Client: What surface of the target is this nanobody meant to cover?

Consultant: The target is an archaeal DUF167 domain-containing protein, and the surface in question spans its strands, an adjoining loop and part of a helix. All structures and outcomes here are computed, not measured.

Client: Here is the target: MRLKIKIHPSSSQEKILKISECEFEVWIKEKPIDGKANDSLEKFLKNYFKSKVKVIHGFTSRNKIVEVED

And the starting nanobody: QVQLVESGGGLVQAGDSLRLSCAASGRASSDAIMGWFRQALGKEREFVAVILESDDTTYYTDSVKGRFTISRDNAKNTVYLQMNSLKPEDTAVYYCARFEDPNRFVDISKGDMDYWGQGTQVTVSS

Backbone model:
Amino acid sequence: MRLKIKIHPSSSQEKILKISECEFEVWIKEKPIDGKANDSLEKFLKNYFKSKVKVIHGFTSRNKIVEVED
Amino acid sequence: QVQLVESGGGLVQAGDSLRLSCAASGRASSDAIMGWFRQALGKEREFVAVILESDDTTYYTDSVKGRFTISRDNAKNTVYLQMNSLKPEDTAVYYCARFEDPNRFVDISKGDMDYWGQGTQVTVSS
Repeated sequence: MRLKIKIHPSSSQEKILKISECEFEVWIKEKPIDGKANDSLEKFLKNYFKSKVKVIHGFTSRNKIVEVED
Repeated sequence: QVQLVESGGGLVQAGDSLRLSCAASGRASSDAIMGWFRQALGKEREFVAVILESDDTTYYTDSVKGRFTISRDNAKNTVYLQMNSLKPEDTAVYYCARFEDPNRFVDISKGDMDYWGQGTQVTVSS
């Protein structure tokens, strides 16, 4: 399943806003150093979806495509 | 604590415009989600529009896209809903809402917001 994610890095909060079944806004505390932000995003979403999550597009962009395994 | 006070509702005719205001008071975070929901008689409350304080990104329910515009004035702690080309099916009580809770999941279709205003009636006659 592929999701459109817009991230808000360097946030004082960690939260997820569901817009639709395939579109989310995600706030993370990590700075926009792409490797760390992507790793944090994948871990955060894995806990939420209870499935493996990988960023597949937008590695250096706030607008990402992720694949949720299942 | 945050308090939300809506204003600007009223009775108008189809095709008219109306501007709702929501003044927020009390302590507020910098990454809040503000929005408008509505509840027509005999129906569940539904999402209308949200704005993200972090970057002013907006989302709208499909039935209002192109007609309604959400905006905010940070200096006044106020969020607006400009409603153009109003239709009888827009008749509802409109509620302002705010979400601030950290480390939470929010599904806007379910109205998982922290604070709600008292509501303002909008009635659109044909």

Consultant: We number each chain sequentially, without an antibody scheme. Every variant edits the incumbent, the best binder so far. That is initially the starting design, which has no reliable predicted placement on the target.

Client: Does the Tyr59Arg/Asn103Arg variant bind less well than the incumbent?

Consultant: Yes, it is predicted to bind less well. The edits add positive charge to CDR2 and CDR3, but neither design docks convincingly, so contacts cannot explain the decline.

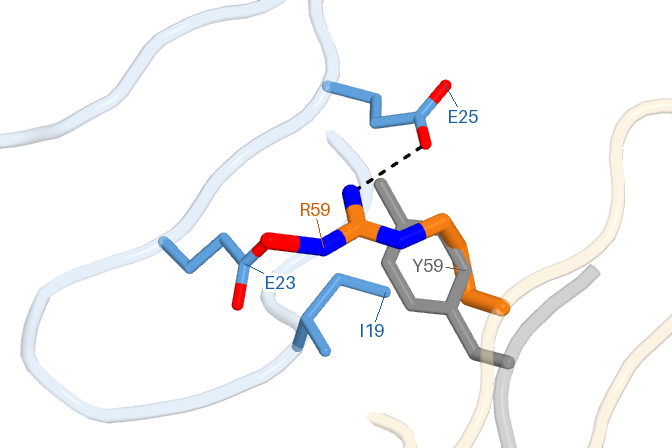
Tyr59Arg near target Ile19, Glu23 and Glu25, with the old side chain gray, the new one orange and target residues blue. These views use one predicted model apiece and draw its polar contacts as dashes; the description keeps to bonds found in a majority of the models.

Client: Does Leu52Tyr/Val106Glu render the binder less effective?

Consultant: Yes, less effective, by prediction. CDR2 gains an aromatic ring and CDR3 trades a hydrophobic side chain for an acid. The placement stays uncertain, and so does the cause.

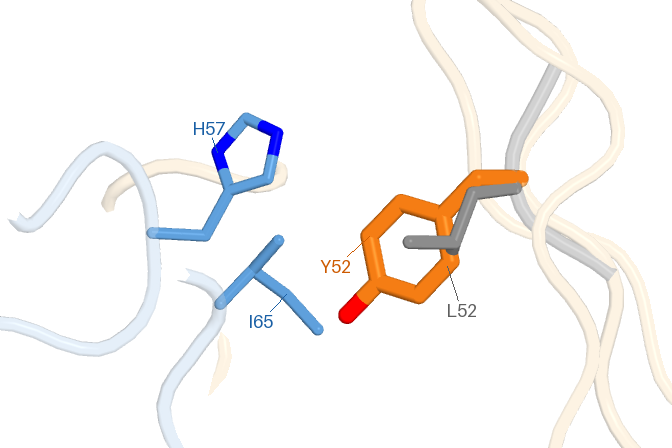
Leu52Tyr with target His57 and Ile65, the old binder superposed on the new pose.

Client: Were the binder to carry Ser54Leu/Asp107Gly/Ile108Glu, how would it fare?

Consultant: Likely worse than the incumbent. CDR2 becomes greasier, while CDR3 gains flexibility and swaps a hydrophobic residue for a charged one. No dependable interface emerges to interpret.

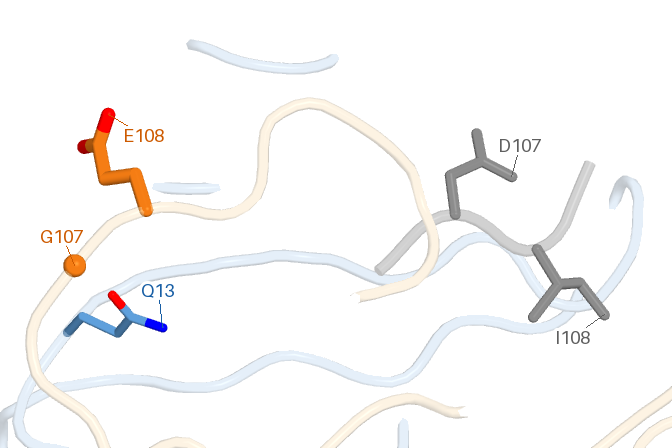
Ile108Glu and Asp107Gly with target Gln13, the old binder superposed on the new pose.

Client: Is Leu52Phe/Phe105Asn expected to bind less well?

Consultant: No, about as well. CDR2 gains a ring and CDR3 loses one, but a tie between two uncertainly placed designs says little about either position.

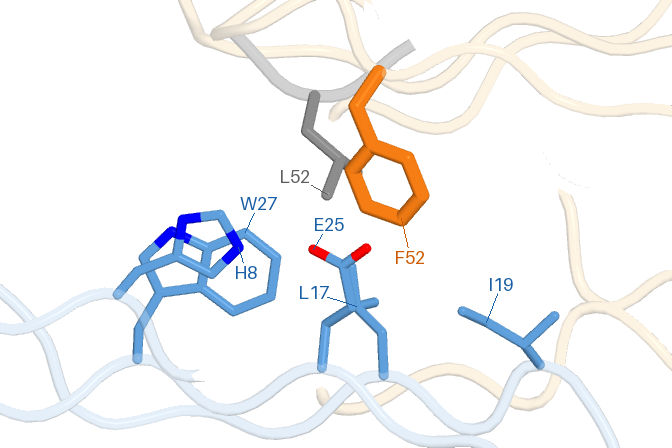
Leu52Phe near target His8, Leu17, Ile19, Glu25 and Trp27.

Client: Does Arg104Pro/Phe105Tyr make the binder less effective?

Consultant: Yes, the prediction is less effective. Proline removes a charge and restricts the CDR3 backbone, and tyrosine adds a hydroxyl. There are still no trustworthy contacts to account for the result.

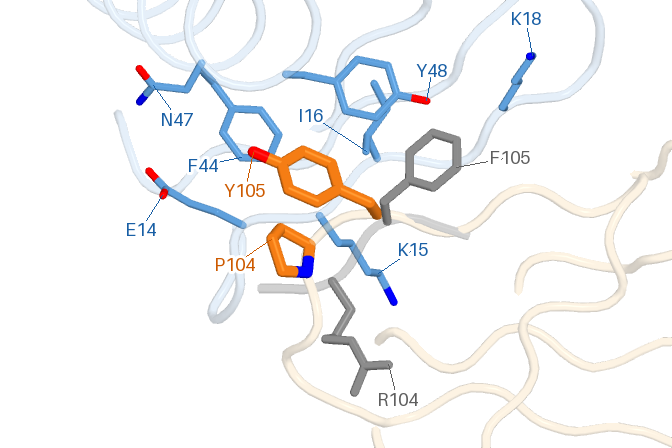
Phe105Tyr and Arg104Pro near target Glu14, Ile16, Lys18, Phe44 and Tyr48.

Client: How would Leu52Val/Tyr59Phe fare?

Consultant: Likely on par with the incumbent. These conservative CDR2 edits shorten one side chain and strip a hydroxyl from another, leaving the docking unresolved.

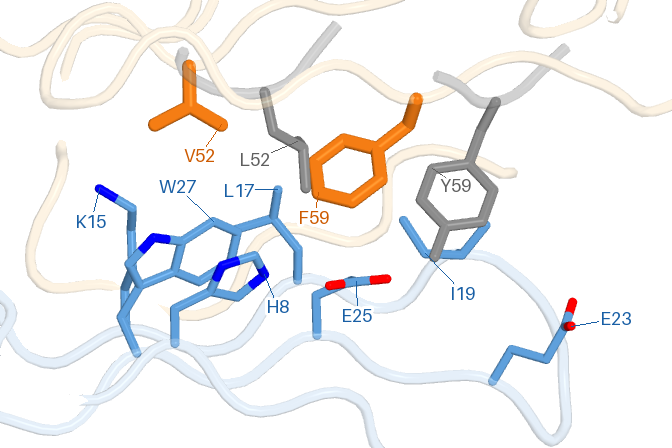
Tyr59Phe and Leu52Val near target Leu17, Ile19, Glu25 and Trp27.

Client: Does the Asp55Glu/Ile108Leu variant bind less well?

Consultant: No, about as well in the prediction, though a definite placement now appears. In CDR2, Glu55 forms salt bridges with target Lys6 and Arg62. In CDR3, Leu108 rests against target Leu17 and Ile19, and its backbone hydrogen-bonds to that of target Lys18. The chemistry is complementary, but with no overall gain the starting design remains the incumbent.

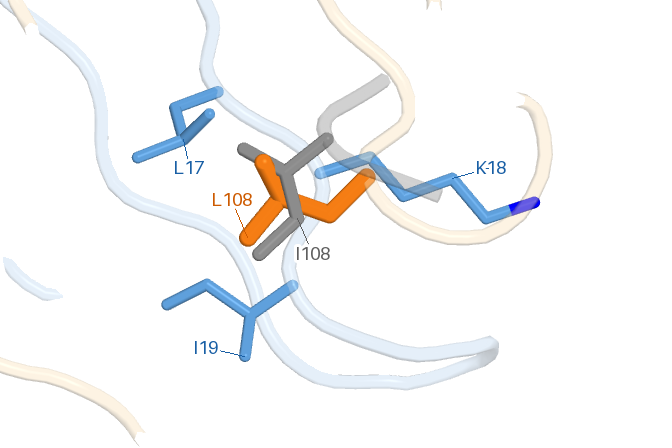
Ile108Leu beside target Leu17, Lys18 and Ile19.

Client: Does Asp101Gly/Asn103Arg leave the binder less effective?

Consultant: No, it is predicted to be far more effective, and both CDR3 edits carry forward. The binder now has a credible placement, yet Gly101 makes no lasting target contact and Arg103 only grazes target Lys15. Perhaps the edits let the loop adopt a shape that presents its other residues to the target. That is an inference, and neither edit can take the credit alone.

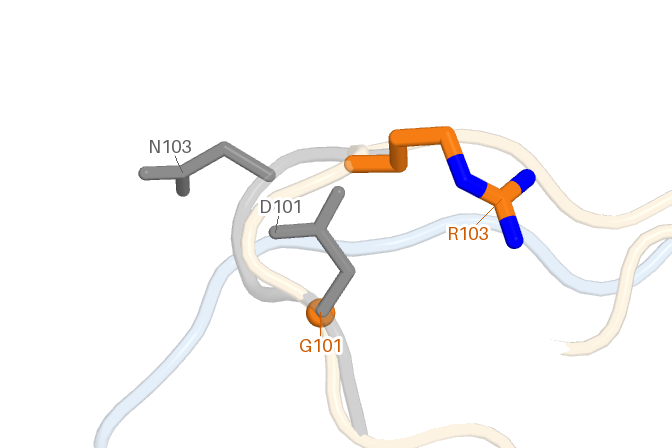
Asn103Arg and Asp101Gly, the old binder superposed on the new pose, with no target residue near enough to draw.

Client: Were it to carry Arg104Val/Phe105Tyr, how would it fare?

Consultant: Likely worse than the new incumbent. Val104 keeps the backbone hydrogen bond to target Ile16 and meets target Phe44, but gives up arginine's salt bridge with target Glu14. Tyr105 retains phenylalanine's contacts with target Ile16, Lys18 and Tyr48, adding a hydrogen bond to Tyr48. The lost charge pair may matter in this setting, though the edits are not separated.

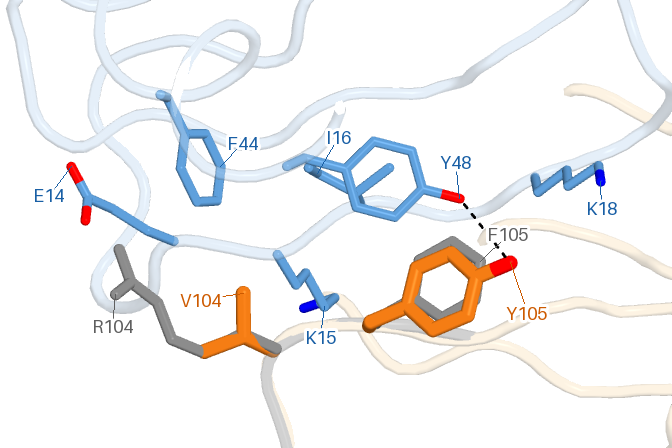
Phe105Tyr and Arg104Val near target Glu14, Ile16, Lys18, Phe44 and Tyr48.

Client: Does the Arg104Pro/Ile108Asp variant bind less well?

Consultant: Yes, far less well by prediction, and it no longer docks reliably. In the incumbent, Arg104 pairs with target Glu14, while Ile108 lies against target Leu17 and Ile19 and bonds to the backbone of target Lys18. Proline cannot form that salt bridge, and aspartate would put a charge against hydrophobic side chains. Either could contribute.

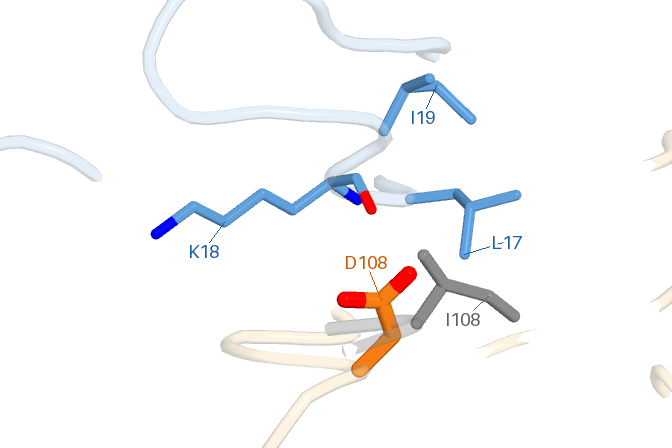
Ile108Asp beside target Leu17, Lys18 and Ile19.

Client: Does Ile33Phe/Val106Ile render it less effective?

Consultant: No, more effective in the prediction, so this becomes the incumbent. In CDR1, Phe33 meets target Leu17 and Trp27, as isoleucine does. Ile106 keeps valine's contact with target Leu17 and its backbone bonds to target Ile16 and Lys18, and also reaches target Lys15. The larger hydrophobic side chains plausibly fill the interface more fully. Elsewhere, binder Asp31 gains a hydrogen bond to target Ser12, while binder Ser54 and Glu100 lose theirs to target Trp27 and Gln13, respectively.

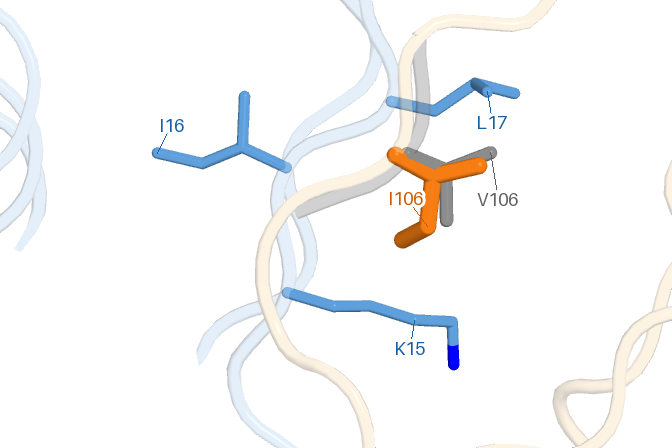
Val106Ile beside target Lys15, Ile16 and Leu17.

Client: How would the binder fare with Tyr59Arg/Arg104Pro/Phe105Tyr?

Consultant: Likely better, and all three carry forward. Arg59 stays against target Ile19, loses tyrosine's contact with target Glu23, and turns a hydrogen bond with target Glu25 into a salt bridge. Pro104 preserves the backbone bond to target Ile16, as its carbonyl can still accept one. Tyr105 sits against target Ile16, Phe44 and Tyr48, as phenylalanine does in the previous incumbent. The new charge pair and a stiffer loop may help. Each edit also appears in an earlier losing variant, so the surrounding sequence seems to matter.

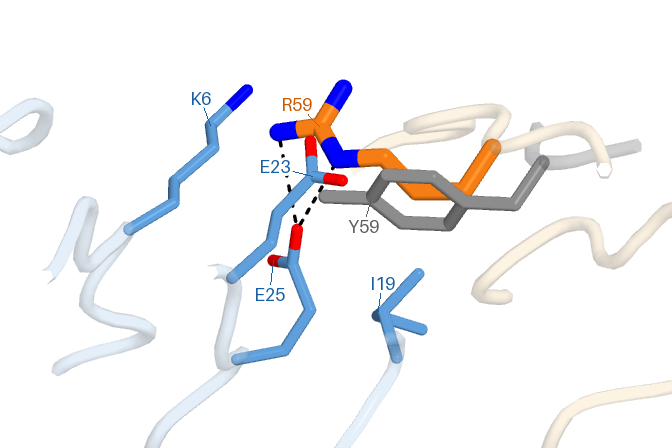
Tyr59Arg near target Lys6, Ile19, Glu23 and Glu25.

Client: Does the Leu52Asn/Thr57Asn/Arg103Asp variant bind less well?

Consultant: Yes, it is predicted to bind far less well. Asn52 keeps leucine's contact with target Trp27 but not with Glu25. Asn57 trades threonine's hydrogen bond to target Lys6 for one to Glu25, and lies against target His8 and Trp27. Asp103 loses arginine's faint touch on target Lys15. Binder Asp55 gains a hydrogen bond to target Trp27, but binder Asp31 loses those to target Ser11 and Ser12, and binder Ser54 its bond to target His8. The disturbance thus spreads beyond the edits, with no single culprit evident.

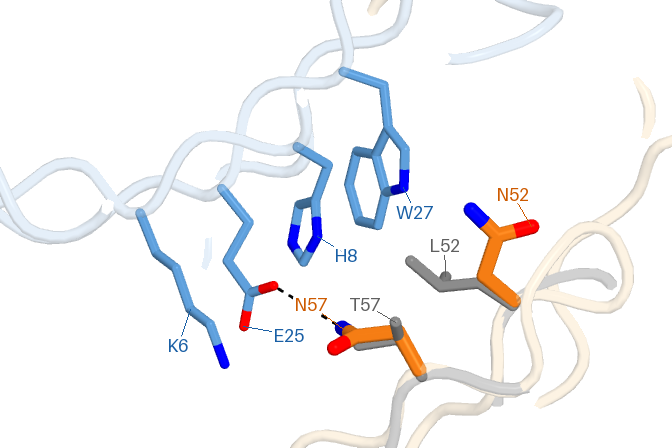
Thr57Asn and Leu52Asn near target Lys6, His8, Glu25 and Trp27, the old binder superposed on the new pose.

Client: Does Phe33Trp/Leu52Asp/Ile106Leu make it less effective?

Consultant: Yes, far less effective by prediction, with no dependable placement left. The incumbent's three residues together cover target Lys15, Leu17, Glu25 and Trp27. Tryptophan may be too bulky, aspartate may repel target Glu25, and leucine's different branching may disturb the backbone pairing. This variant cannot distinguish those explanations.

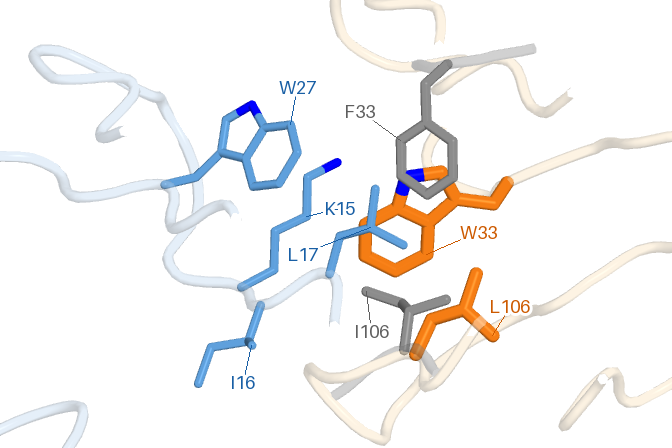
Ile106Leu and Phe33Trp near target Lys15, Ile16, Leu17 and Trp27.

Client: Were it to carry Phe33Ile/Arg59Tyr/Pro102Gly, how would it fare?

Consultant: Likely far worse. Ile33 still meets target Leu17 and Trp27. Tyr59 regains target Glu23 but offers target Glu25 a hydrogen bond in place of the salt bridge. Gly102 loses proline's slight contact with target Gln13, and binder Asp31 loses a hydrogen bond to target Ser12. Two edits reverse changes from earlier winners, and glycine may also loosen CDR3.

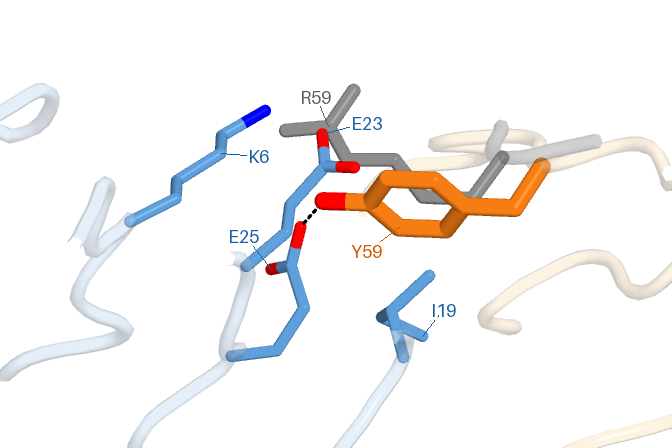
Arg59Tyr near target Lys6, Ile19, Glu23 and Glu25.

Client: Does the Asp31Gln/Pro102Ile variant bind less well?

Consultant: Yes, far less well, according to the prediction. Gln31 hydrogen-bonds to target Lys15 but abandons aspartate's bonds to target Ser11 and Ser12. Ile102 has no steady partner. Binder Ser54 also parts from target His8, and binder Phe99 from target Lys15. A short carboxylate may suit the serine loop better than a longer amide, though losing proline could matter too.

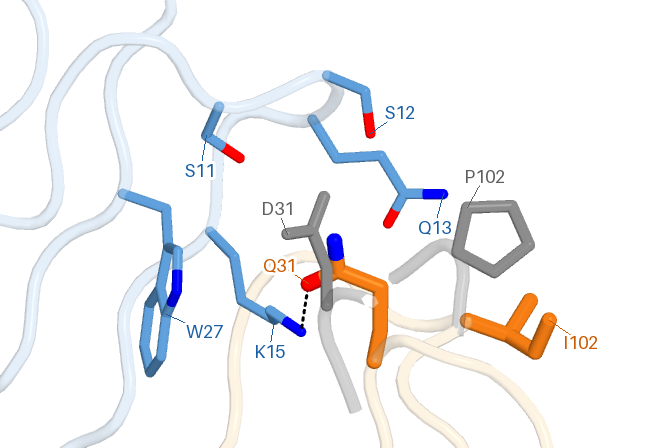
Asp31Gln and Pro102Ile near target Ser11, Ser12, Gln13 and Lys15.

Client: Does Asp55Phe/Tyr105His/Asp107Asn render it less effective?

Consultant: Yes, it is predicted to be far less effective, and its placement becomes uncertain. The edits remove the acid paired with target Lys6 and the acid lying against target Lys18. They also put a smaller, more polar ring where tyrosine meets target Ile16, Phe44 and Tyr48. Both charge matching and packing plausibly suffer.

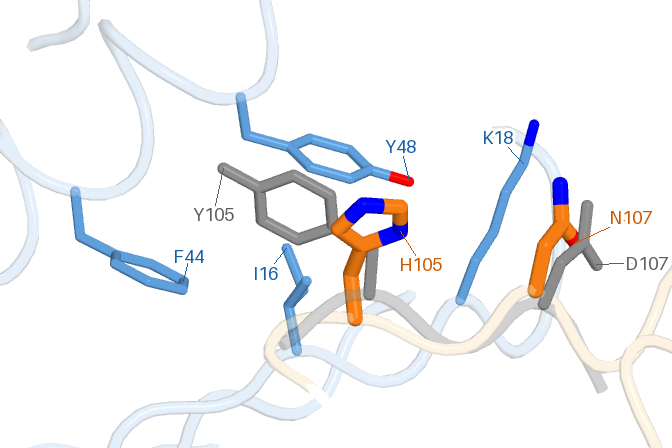
Tyr105His and Asp107Asn near target Ile16, Lys18, Phe44 and Tyr48.

Client: How would Asp31Leu/Pro102Ser fare?

Consultant: Likely worse than the incumbent. Neither new residue holds a target contact, and leucine's side chain cannot replace aspartate's hydrogen bonds to the serine loop. Binder Phe33 loses target Trp27, and binder Asp55 replaces Ser54 in bonding to target His8. A new salt bridge between binder Lys65 and target Glu23 apparently does not compensate.

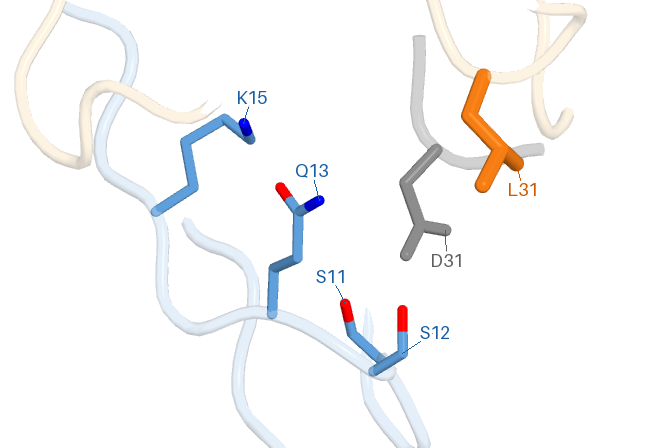
Asp31Leu near target Ser11, Ser12, Gln13 and Lys15.

Client: Does the Asp55Asn/Asp107Leu variant bind less well?

Consultant: Yes, far less well in the prediction, with no reliable docking. The acids facing target Lys6 and Lys18 are again gone, this time with binder Tyr105 intact. Asparagine nearly matches aspartate in size, which suggests charge matters, though the two positions remain unseparated.

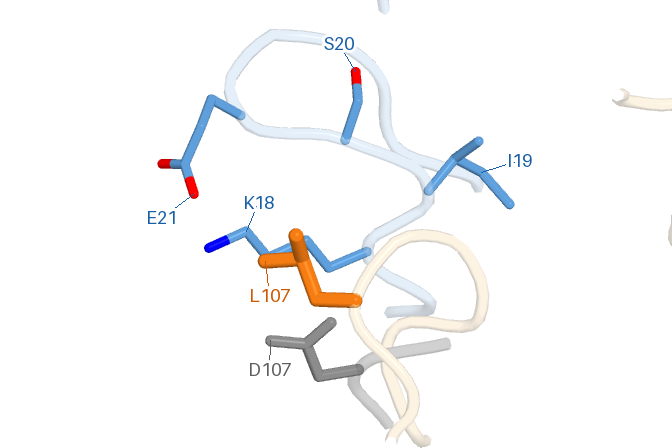
Asp107Leu near target Lys18, Ile19, Ser20 and Glu21, the variant superposed on the earlier design's pose.

Client: Which design comes out best overall?

Consultant: The one carrying Ile33Phe/Tyr59Arg/Asp101Gly/Asn103Arg/Arg104Pro/Phe105Tyr/Val106Ile. It is predicted to bind far better than the start, with a confidently modelled interface.

Its sequence is: QVQLVESGGGLVQAGDSLRLSCAASGRASSDAFMGWFRQALGKEREFVAVILESDDTTRYTDSVKGRFTISRDNAKNTVYLQMNSLKPEDTAVYYCARFEGPRPYIDISKGDMDYWGQGTQVTVSS

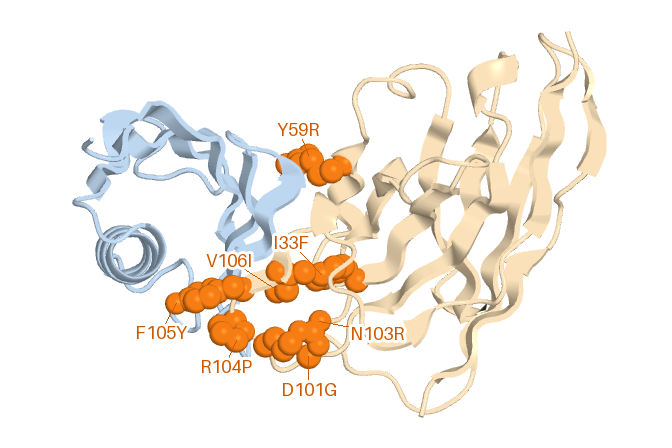
The whole final complex, target pale blue and binder pale orange, with side chains that differ from the start as orange spheres.

Client: What does this target want from a binder?

Consultant: The predictions favor a CDR3 that pairs backbone to backbone with the target strand at Ile16 and Lys18, through binder positions 104, 106 and 108. Around that pairing they favor hydrophobic cover: binder Ile106 and Ile108 over target Leu17, binder Phe33 and Leu52 against target Trp27, and an aromatic ring at binder 105 against target Ile16, Phe44 and Tyr48. Binder Phe99 adds packing on target Lys15.

The polar contacts call for matched partners: acids at binder 55 and 107 facing target Lys6 and Lys18, arginine at binder 59 facing target Glu25, and aspartate at binder 31 for target Ser11 and Ser12. Binder Ser54 and Thr57 supply small hydroxyl side chains for target His8 and Lys6. The favored CDR3 also has Gly101, Pro102 and Arg103, which hardly contact the target and may set the loop's shape.

The predictions argue against acids at binder 52, 106 or 108, against removing the acids at 31, 55 and 107, and against replacing Pro102. Since every variant combines edits, these are preferences inferred from combinations, and none is established for a single position.